# Side-chain swaps in a minibinder against a multidrug resistance operon repressor

The binder covered a patch of strands, with flanking helices and loops, on the multidrug resistance operon repressor from Eubacteriales. This surface mixed charged side chains, mostly basic, with a few hydrophobic ones. The binder was a helical, 90-residue minibinder.

Target sequence: MINEKDTVAGSRCMCGCGEPGMEPLQMYFSVIYRHGRVMHDKAMKQFGLTGQQMGYLKNINAAPGLSQEELAKQMHIDKGAVAKSLKVLVKKGYVIRKRNPDDKRAYCLFPTEKAEGIKRRGEKHFNEFEREITKGLTEEERETLGRLLGIVTDNIAKMLERGDL

Starting design: ELLSLEEMEEILTIMIEMAQELKKDGSPKAKKLLKKLYPLLEEMSKFIAELEDEDKDEGESEDDLEERLKKLQRGLKQFMKEYNEFKKNQ

Folding the sequences together gives this model.
Amino acid sequence: MINEKDTVAGSRCMCGCGEPGMEPLQMYFSVIYRHGRVMHDKAMKQFGLTGQQMGYLKNINAAPGLSQEELAKQMHIDKGAVAKSLKVLVKKGYVIRKRNPDDKRAYCLFPTEKAEGIKRRGEKHFNEFEREITKGLTEEERETLGRLLGIVTDNIAKMLERGDL
Amino acid sequence: ELLSLEEMEEILTIMIEMAQELKKDGSPKAKKLLKKLYPLLEEMSKFIAELEDEDKDEGESEDDLEERLKKLQRGLKQFMKEYNEFKKNQ
């Protein structure tokens, strides 16, 4: 929250010139996600995909045979939303979907040659994005940040599992 | 007379297993076969997905679907001849 008068006995500015790390963590998460999503969607448009759909393909390329349920869990995305996106990916020739022999209501997912063919370009975009947004961090700081964000992510996942939201 | 959806899924499973085997083999002959198998695999997956789709706004005619299936079956038959020769020579 910013207001016109941020000067008190202590020379505080309210124009939004606060130091890094002084804002609530949620504000940083919101900014990164919102702008990142726009950039990812723009970059993936050449493939007829959203950034999220490329994220699905990344996981499927990394683990052919991954179930639709496992994908939804790993990405913390609603099962119905995943199912809808996967239908689109099958229709566009990016994903092969096969019923799970142990549970015919479930699907196992495999990449097509088309999905493998764009893997490098998708990886390049996300790697460059990550490199740019972490510019100014040492390698140790990047590793620490990743570990800490992993803990925060696990906490949210546990809240969802318990139904706190 | 026409293949059931369940029979198509069984065929799809076999096709995926063959693709995994060929990819693991990695020889030039296996790679050539894999390049021929992928389009058939993709078409079978799309065909099954279209048959399962509840919201068919632009569904194909029954004749068009039958022709697609016949074409896919012919492609698979030709592929299996080459695949069986590959397996005999291992």
């Amino acid at each position: 929250m910013i207001n016109e008068k941020d000067t008190v006995a202590g020379s505080r500015c309210m124009c939004g010139c606060g130091e890094p790390g002084m804002e609530p963590l949620q504000m940083y998460f919101s900014v990164i996600y919102r702008h990142g999503r726009v950039m990812h969607d723009k970059a993936m448009k050449q493939f007829g995909l959203t950034g999220q759909q490329m994220g699905y393909l990344k996981n499927i390329n990394a683990a052919p045979g991954l179930s639709q349920e496992e994908l939804a869990k790993q990405m913390h995305i609603d099962k119905g939303a995943v199912a809808k996106s996967l239908k689109v990916l099958v229709k566009k020739g990016y994903v092969i979907r096969k019923r799970n022999p142990d549970d015919k209501r479930a699907y196992c997912l495999f990449p097509t040659e088309k999905a493998e063919g764009i893997k490098r370009r998708g990886e390049k975009h996300f790697n460059e994005f990550e490199r740019e947004i972490t510019k100014g961090l040492t390698e140790e700081e990047r590793e620490t940040l990743g570990r800490l964000l992993g803990i925060v992510t696990d906490n949210i996942a546990k809240m969802l599992e318990r139904g706190d939201l | 007379e026409l293949l059931s959806l369940e029979e198509m899924e069984e065929i799809l499973t076999i096709m995926i297993e063959m693709a995994q085997e060929l990819k693991k083999d990695g020889s030039p002959k296996a790679k050539k076969l894999l390049k021929k198998l992928y389009p058939l695999l993709e078409e079978m997956s799309k065909f099954i997905a279209e048959l399962e789709d509840e919201d068919k706004d632009e569904g194909e005619s029954e004749d068009d679907l039958e022709e697609r299936l016949k074409k896919l079956q012919r492609g698979l038959k030709q592929f299996m001849k080459e695949y069986n020769e590959f397996k005999k020579n291992q």

Every structure and effect reported here was computed rather than measured. Each trial applied one or more swaps to the template, the best design up to that point, and was compared with it.

## 1. K29E+S45N

For K29E+S45N, the model expected binding to fall. The variant had no reliable docked arrangement, and the template stayed. Binder S45, on helix 2, had rested against target I96 and hydrogen-bonded to the backbone of target R97, whereas binder K29 had no stable target contact. The larger asparagine may have fitted poorly against the strand, but the swaps were not tested separately.

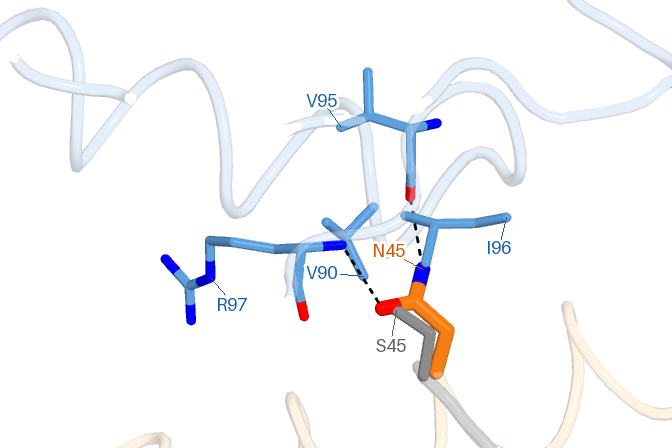
S45N beside target V90, V95, I96 and R97, with the old side chain gray, the new one orange and target residues blue. In every panel, a dashed line is a polar contact in that particular model; only those that persist from model to model count as bonds in the text.

## 2. K23H+E42H

The K23H+E42H mutant was predicted to be affinity-reducing and was discarded. Binder K23, on helix 1, had formed a salt bridge with target E116, and binder E42, on helix 2, had lain against target G93. Histidine is shorter than lysine and mostly uncharged, so it would replace that bridge poorly. However, the complex was too uncertain to show which swap mattered.

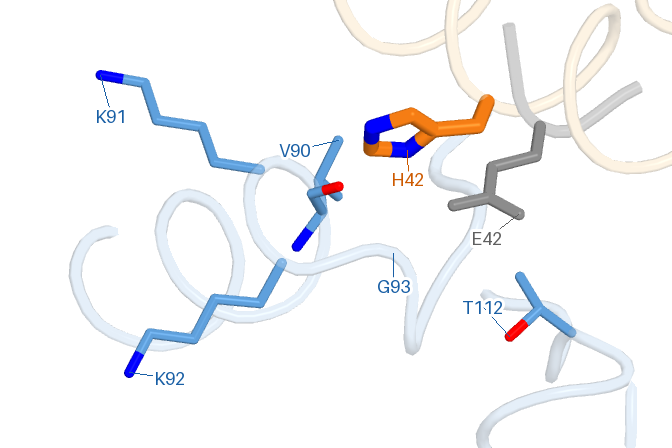
E42H near target V90, K91, K92, G93 and T112.

## 3. A49V

Computationally, the binder carrying A49V bound far more favorably than the template, and replaced it. The alanine, on helix 2, had only grazed target V90 and R97. Valine packed against target K87, V90 and K91, and binder D53 gained a salt bridge to K91. The branched side chain probably filled spare room beside V90 and the hydrocarbon stems of the lysines.

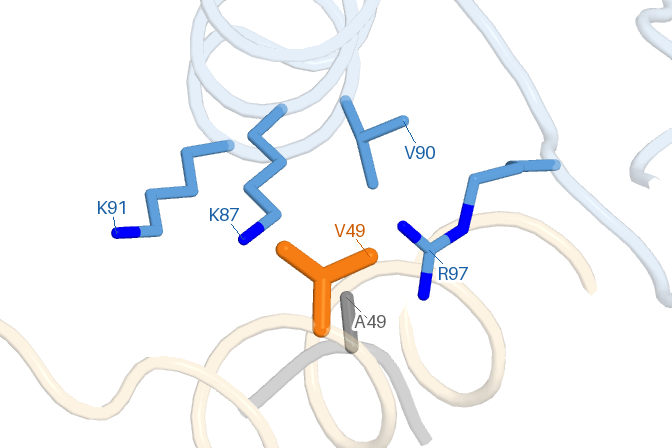
A49V with target K87, V90, K91 and R97.

## 4. Y38D

For Y38D, the model expected binding to hold, and the template was kept. The tyrosine, on helix 2, had packed against target E113, while the aspartate placed a negative charge near that glutamate. Despite the potential repulsion, the exchange had no clear cost, suggesting that the ring contributed little.

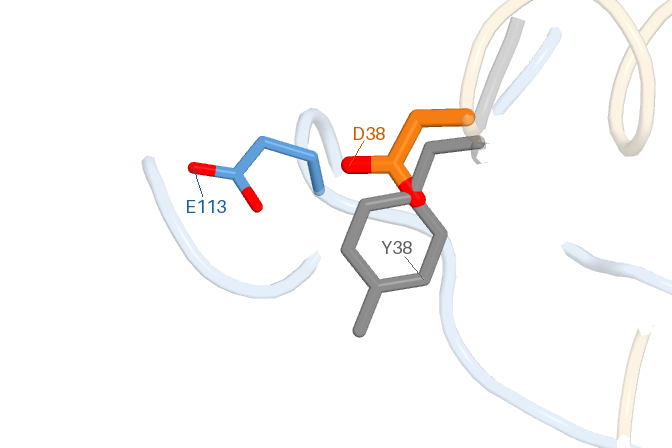
Y38D next to target E113.

## 5. E9R+E42K+K56I

The prediction classed E9R+E42K+K56I as strongly affinity-reducing, and it was dropped. Binder E9, on helix 1, had packed against target R99 and hydrogen-bonded to its backbone. Binder E42 had touched target T112 in this template, and loop residue K56 had no lasting partner. No dependable complex emerged. Turning two acids into bases opposite a largely basic surface plausibly caused repulsion, although no swap was isolated.

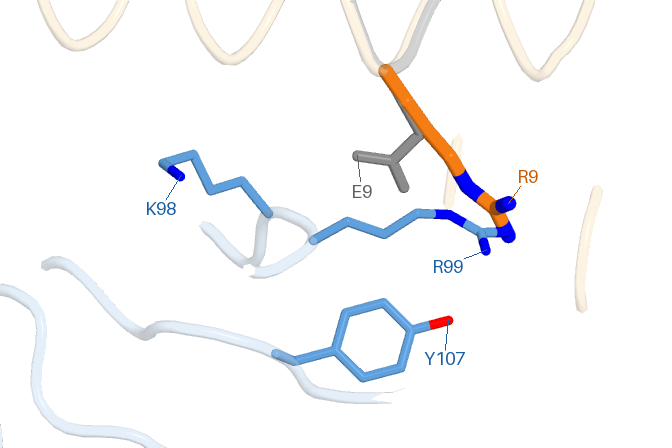
E9R laid onto the template's pose, with target K98, R99 and Y107.

## 6. L12R+Y38E+E52D

In the calculation, the binder carrying L12R+Y38E+E52D bound much less favorably than the template, which remained. Its position on the target was unresolved. Binder L12 had packed against target K98, Y38 against target E113, and E52 had formed salt bridges with target R97 and R99. An arginine at position 12 could repel K98, and the shorter aspartate might not reach both target arginines. Either remained a possible cause.

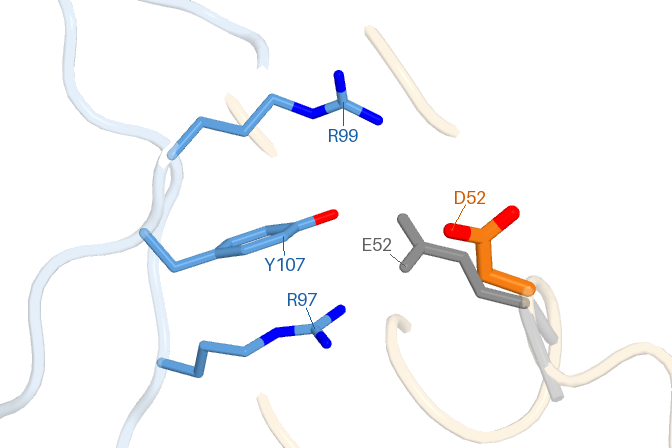
E52D laid onto the template's pose, with target R97, R99 and Y107.

## 7. I16V

For I16V, the model expected binding to rise, and the variant became the template. The isoleucine, on helix 1, had contacted target I96, K98 and F110. Valine kept K98 and F110 but no longer packed against I96. The smaller hydrophobic side chain may have let the helix settle more comfortably, though the contacts alone did not explain the gain.

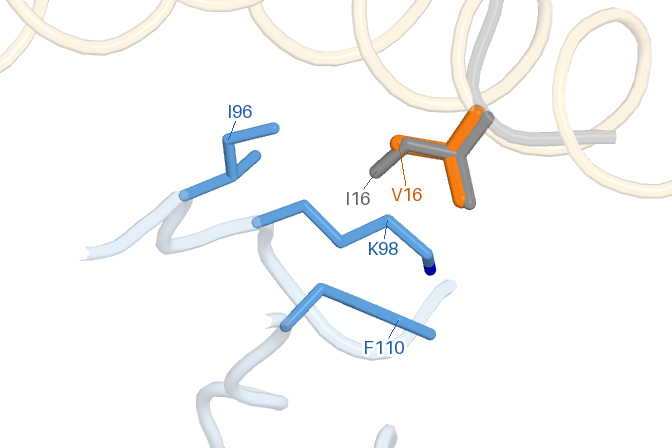
I16V with target I96, K98 and F110.

## 8. L34H

The L34H mutant was computed to be affinity-reducing and was not retained. The leucine, on helix 2, had made no consistent target contact. Histidine brushed target E113, and binder Y38 gained packing against target T112. These additions did not account for the decline. A polar ring may have disturbed the binder's own packing.

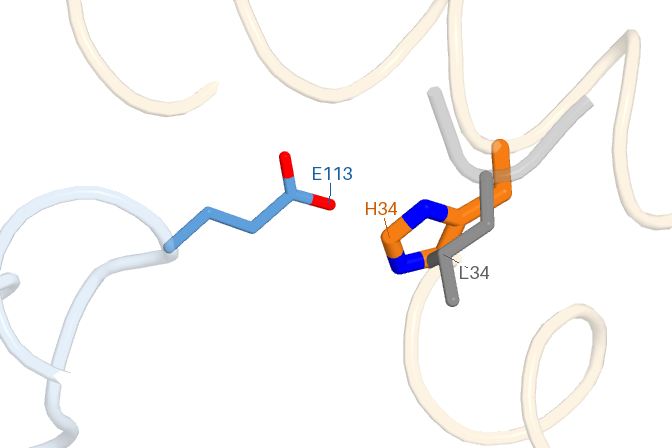
L34H near target E113.

## 9. E50D

Computationally, the binder carrying E50D bound comparably to the template, which stayed in place. The glutamate, on helix 2, had packed against target K91, whereas the shorter aspartate scarcely reached it. That contact appeared dispensable, perhaps because binder K46, V49 and D53 also engaged K91.

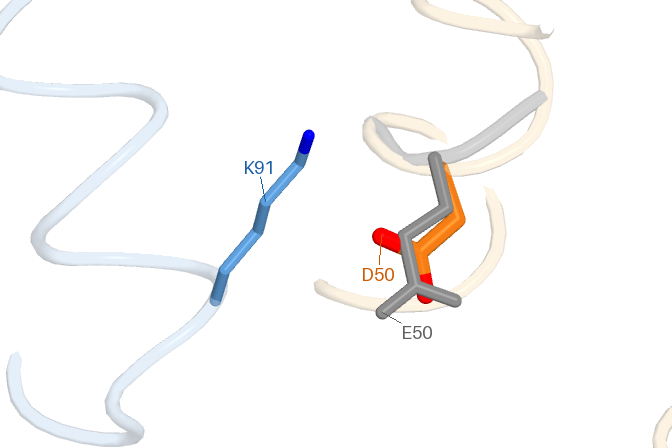
E50D beside target K91.

## 10. Y38D+S45A

For Y38D+S45A, the model expected binding to fall sharply, and the pair was rejected. Binder D38 again sat near the like charge of target E113. Alanine at position 45 kept the packing against target I96 but, lacking a hydroxyl, lost the hydrogen bond to the R97 backbone. Binder L12 gained contact with I96, while binder E50 lost contact with target K91. Y38D had been neutral alone on an earlier template, so suspicion fell on S45A or the combination.

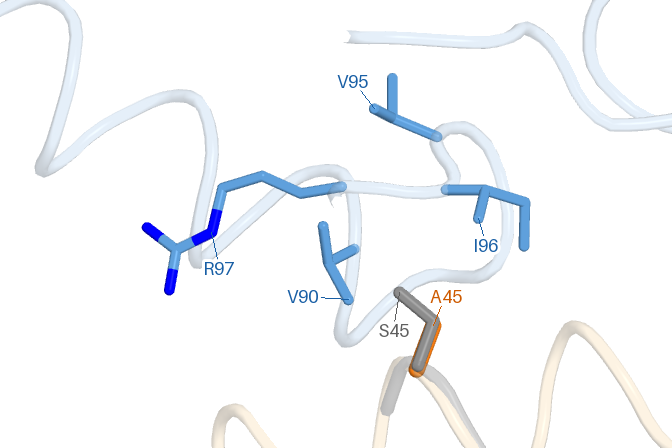
S45A with target V90, V95, I96 and R97.

## 11. Y38D+E42V+K70E

The Y38D+E42V+K70E mutant was predicted to be affinity-enhancing, and all three swaps entered the template. Binder D38, still close to the charge of target E113, now packed against that residue and hydrogen-bonded to its backbone. Binder E42 had only skimmed target G93 in this template, whereas V42 packed against target T112. Position 70, on helix 3, had no persistent target contact before or after. The new hydrogen bond and packing could both have helped, but their shares were unknown.

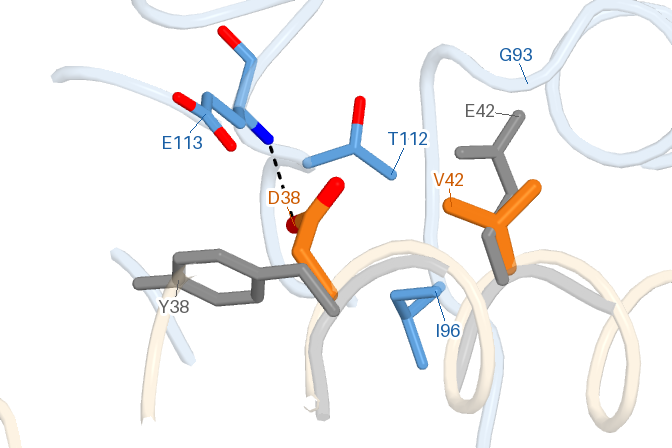
E42V and Y38D with target G93, I96, T112 and E113.

## 12. L41I+V42I+E52R

As modelled, the binder carrying L41I+V42I+E52R bound far less favorably than the template and was set aside. It could not be placed on the target with confidence. Binder L41 and V42 had packed against target I96 and T112, respectively, and both swaps preserved hydrophobicity while altering shape. E52R put a positive charge where glutamate had bridged target R97 and R99. This reversal was the likeliest cause, though it was not tested alone.

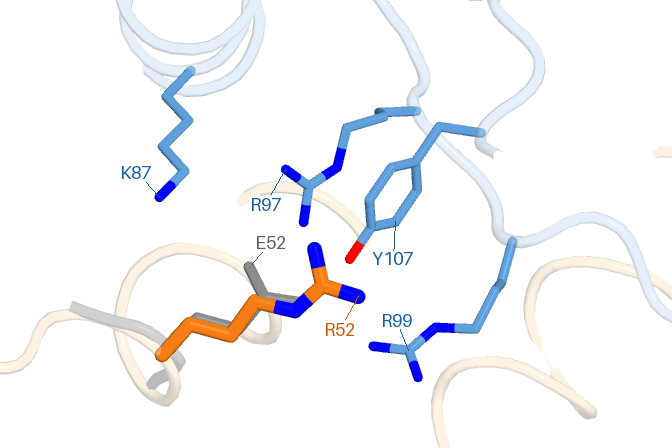
E52R laid onto the template's pose, with target K87, R97, R99 and Y107.

## 13. A19L+E50D

For A19L+E50D, the model expected binding to rise, and both swaps were carried forward. Position 19, on helix 1, made no stable target contact as either alanine or leucine, and binder D50 again loosened the contact with target K91. The earlier neutrality of E50D pointed toward A19L, although the template had since changed. Leucine may have improved packing within the binder, but the interface contacts offered no explanation.

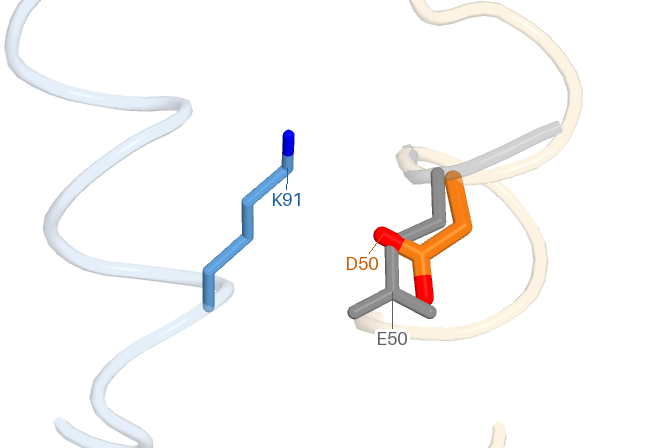
E50D beside target K91.

## 14. S45G+K46L

The S45G+K46L mutant was classed as strongly affinity-reducing in the prediction, leaving the template unchanged. Glycine lost the serine's packing against target I96 and its hydrogen bond to R97, only grazing target V90. Binder L46 packed against target K91, as the lysine had. Binder E9 gained a salt bridge to target R99, but binder V49 lost contact with target K87. Glycine may have both left a gap and loosened helix 2, though K46L could have contributed.

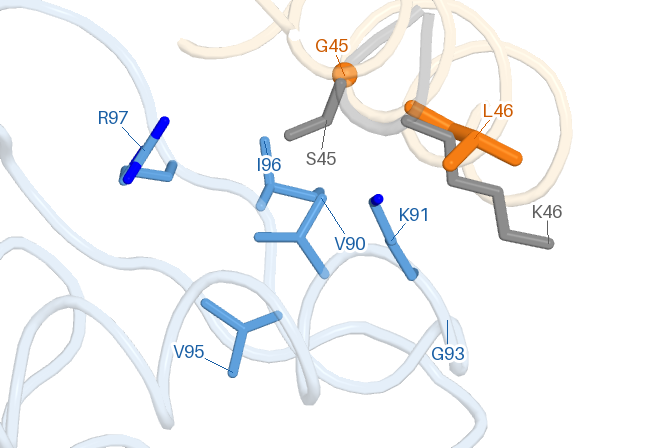
K46L and S45G with target V90, K91, G93, V95, I96 and R97.

## 15. E6D+S45A+Q73M

Computationally, the binder carrying E6D+S45A+Q73M bound about as well as the template, and was not adopted. Binder E6, on helix 1, had formed a salt bridge with target K104, while D6 paired with target R99 instead. Binder A45 again kept I96 and lost the R97 hydrogen bond, and position 73 on helix 3 had no regular target partner in either form. In contrast to trial 10, alanine was tolerated, so the hydrogen bond was evidently not essential in every background.

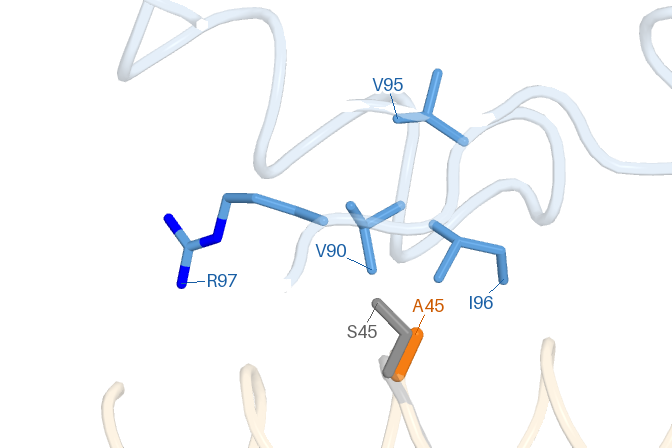
S45A with target V90, V95, I96 and R97.

## Final design and the preferences of the target

The best design came from trial 13 and carried I16V+A19L+Y38D+E42V+A49V+E50D+K70E. Its predicted binding was far better than that of the starting design, and its interface was modelled with confidence.

Final design: ELLSLEEMEEILTIMVEMLQELKKDGSPKAKKLLKKLDPLLVEMSKFIVDLEDEDKDEGESEDDLEERLEKLQRGLKQFMKEYNEFKKNQ

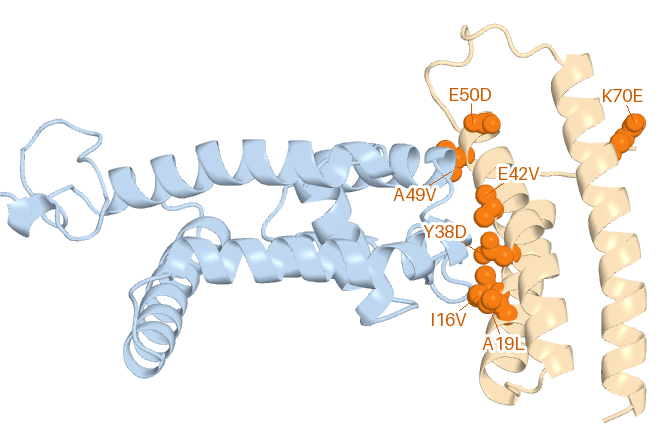
The final complex, with the target pale blue, the binder pale orange and side chains that differ from the start as orange spheres.

The predictions favored compact hydrophobic side chains at two binder positions, each supported by a single swap: valine at 49 against target K87, V90 and K91, and valine at 16 against K98 and F110. Binder L12 and L41 covered target I96, T13 lay against K98, and V42 met T112. Position 45 appeared to need a small side chain touching I96. Serine, which also bonded to the R97 backbone, was the safest choice, while alanine depended on context.

Around this packing, the favored designs kept complementary charges. Binder E52 paired with target R97 and R99, E6 with K104, D53 with K91, and K23 with E116, while E9 bonded to the R99 backbone. Positions 38 and 50 tolerated aspartate. The predictions argued against histidine at 34 and, less firmly because the swaps came in groups, against asparagine or glycine at 45, shortening E52, and placing positive charges at 9, 12, 42 or 52 opposite this largely basic surface.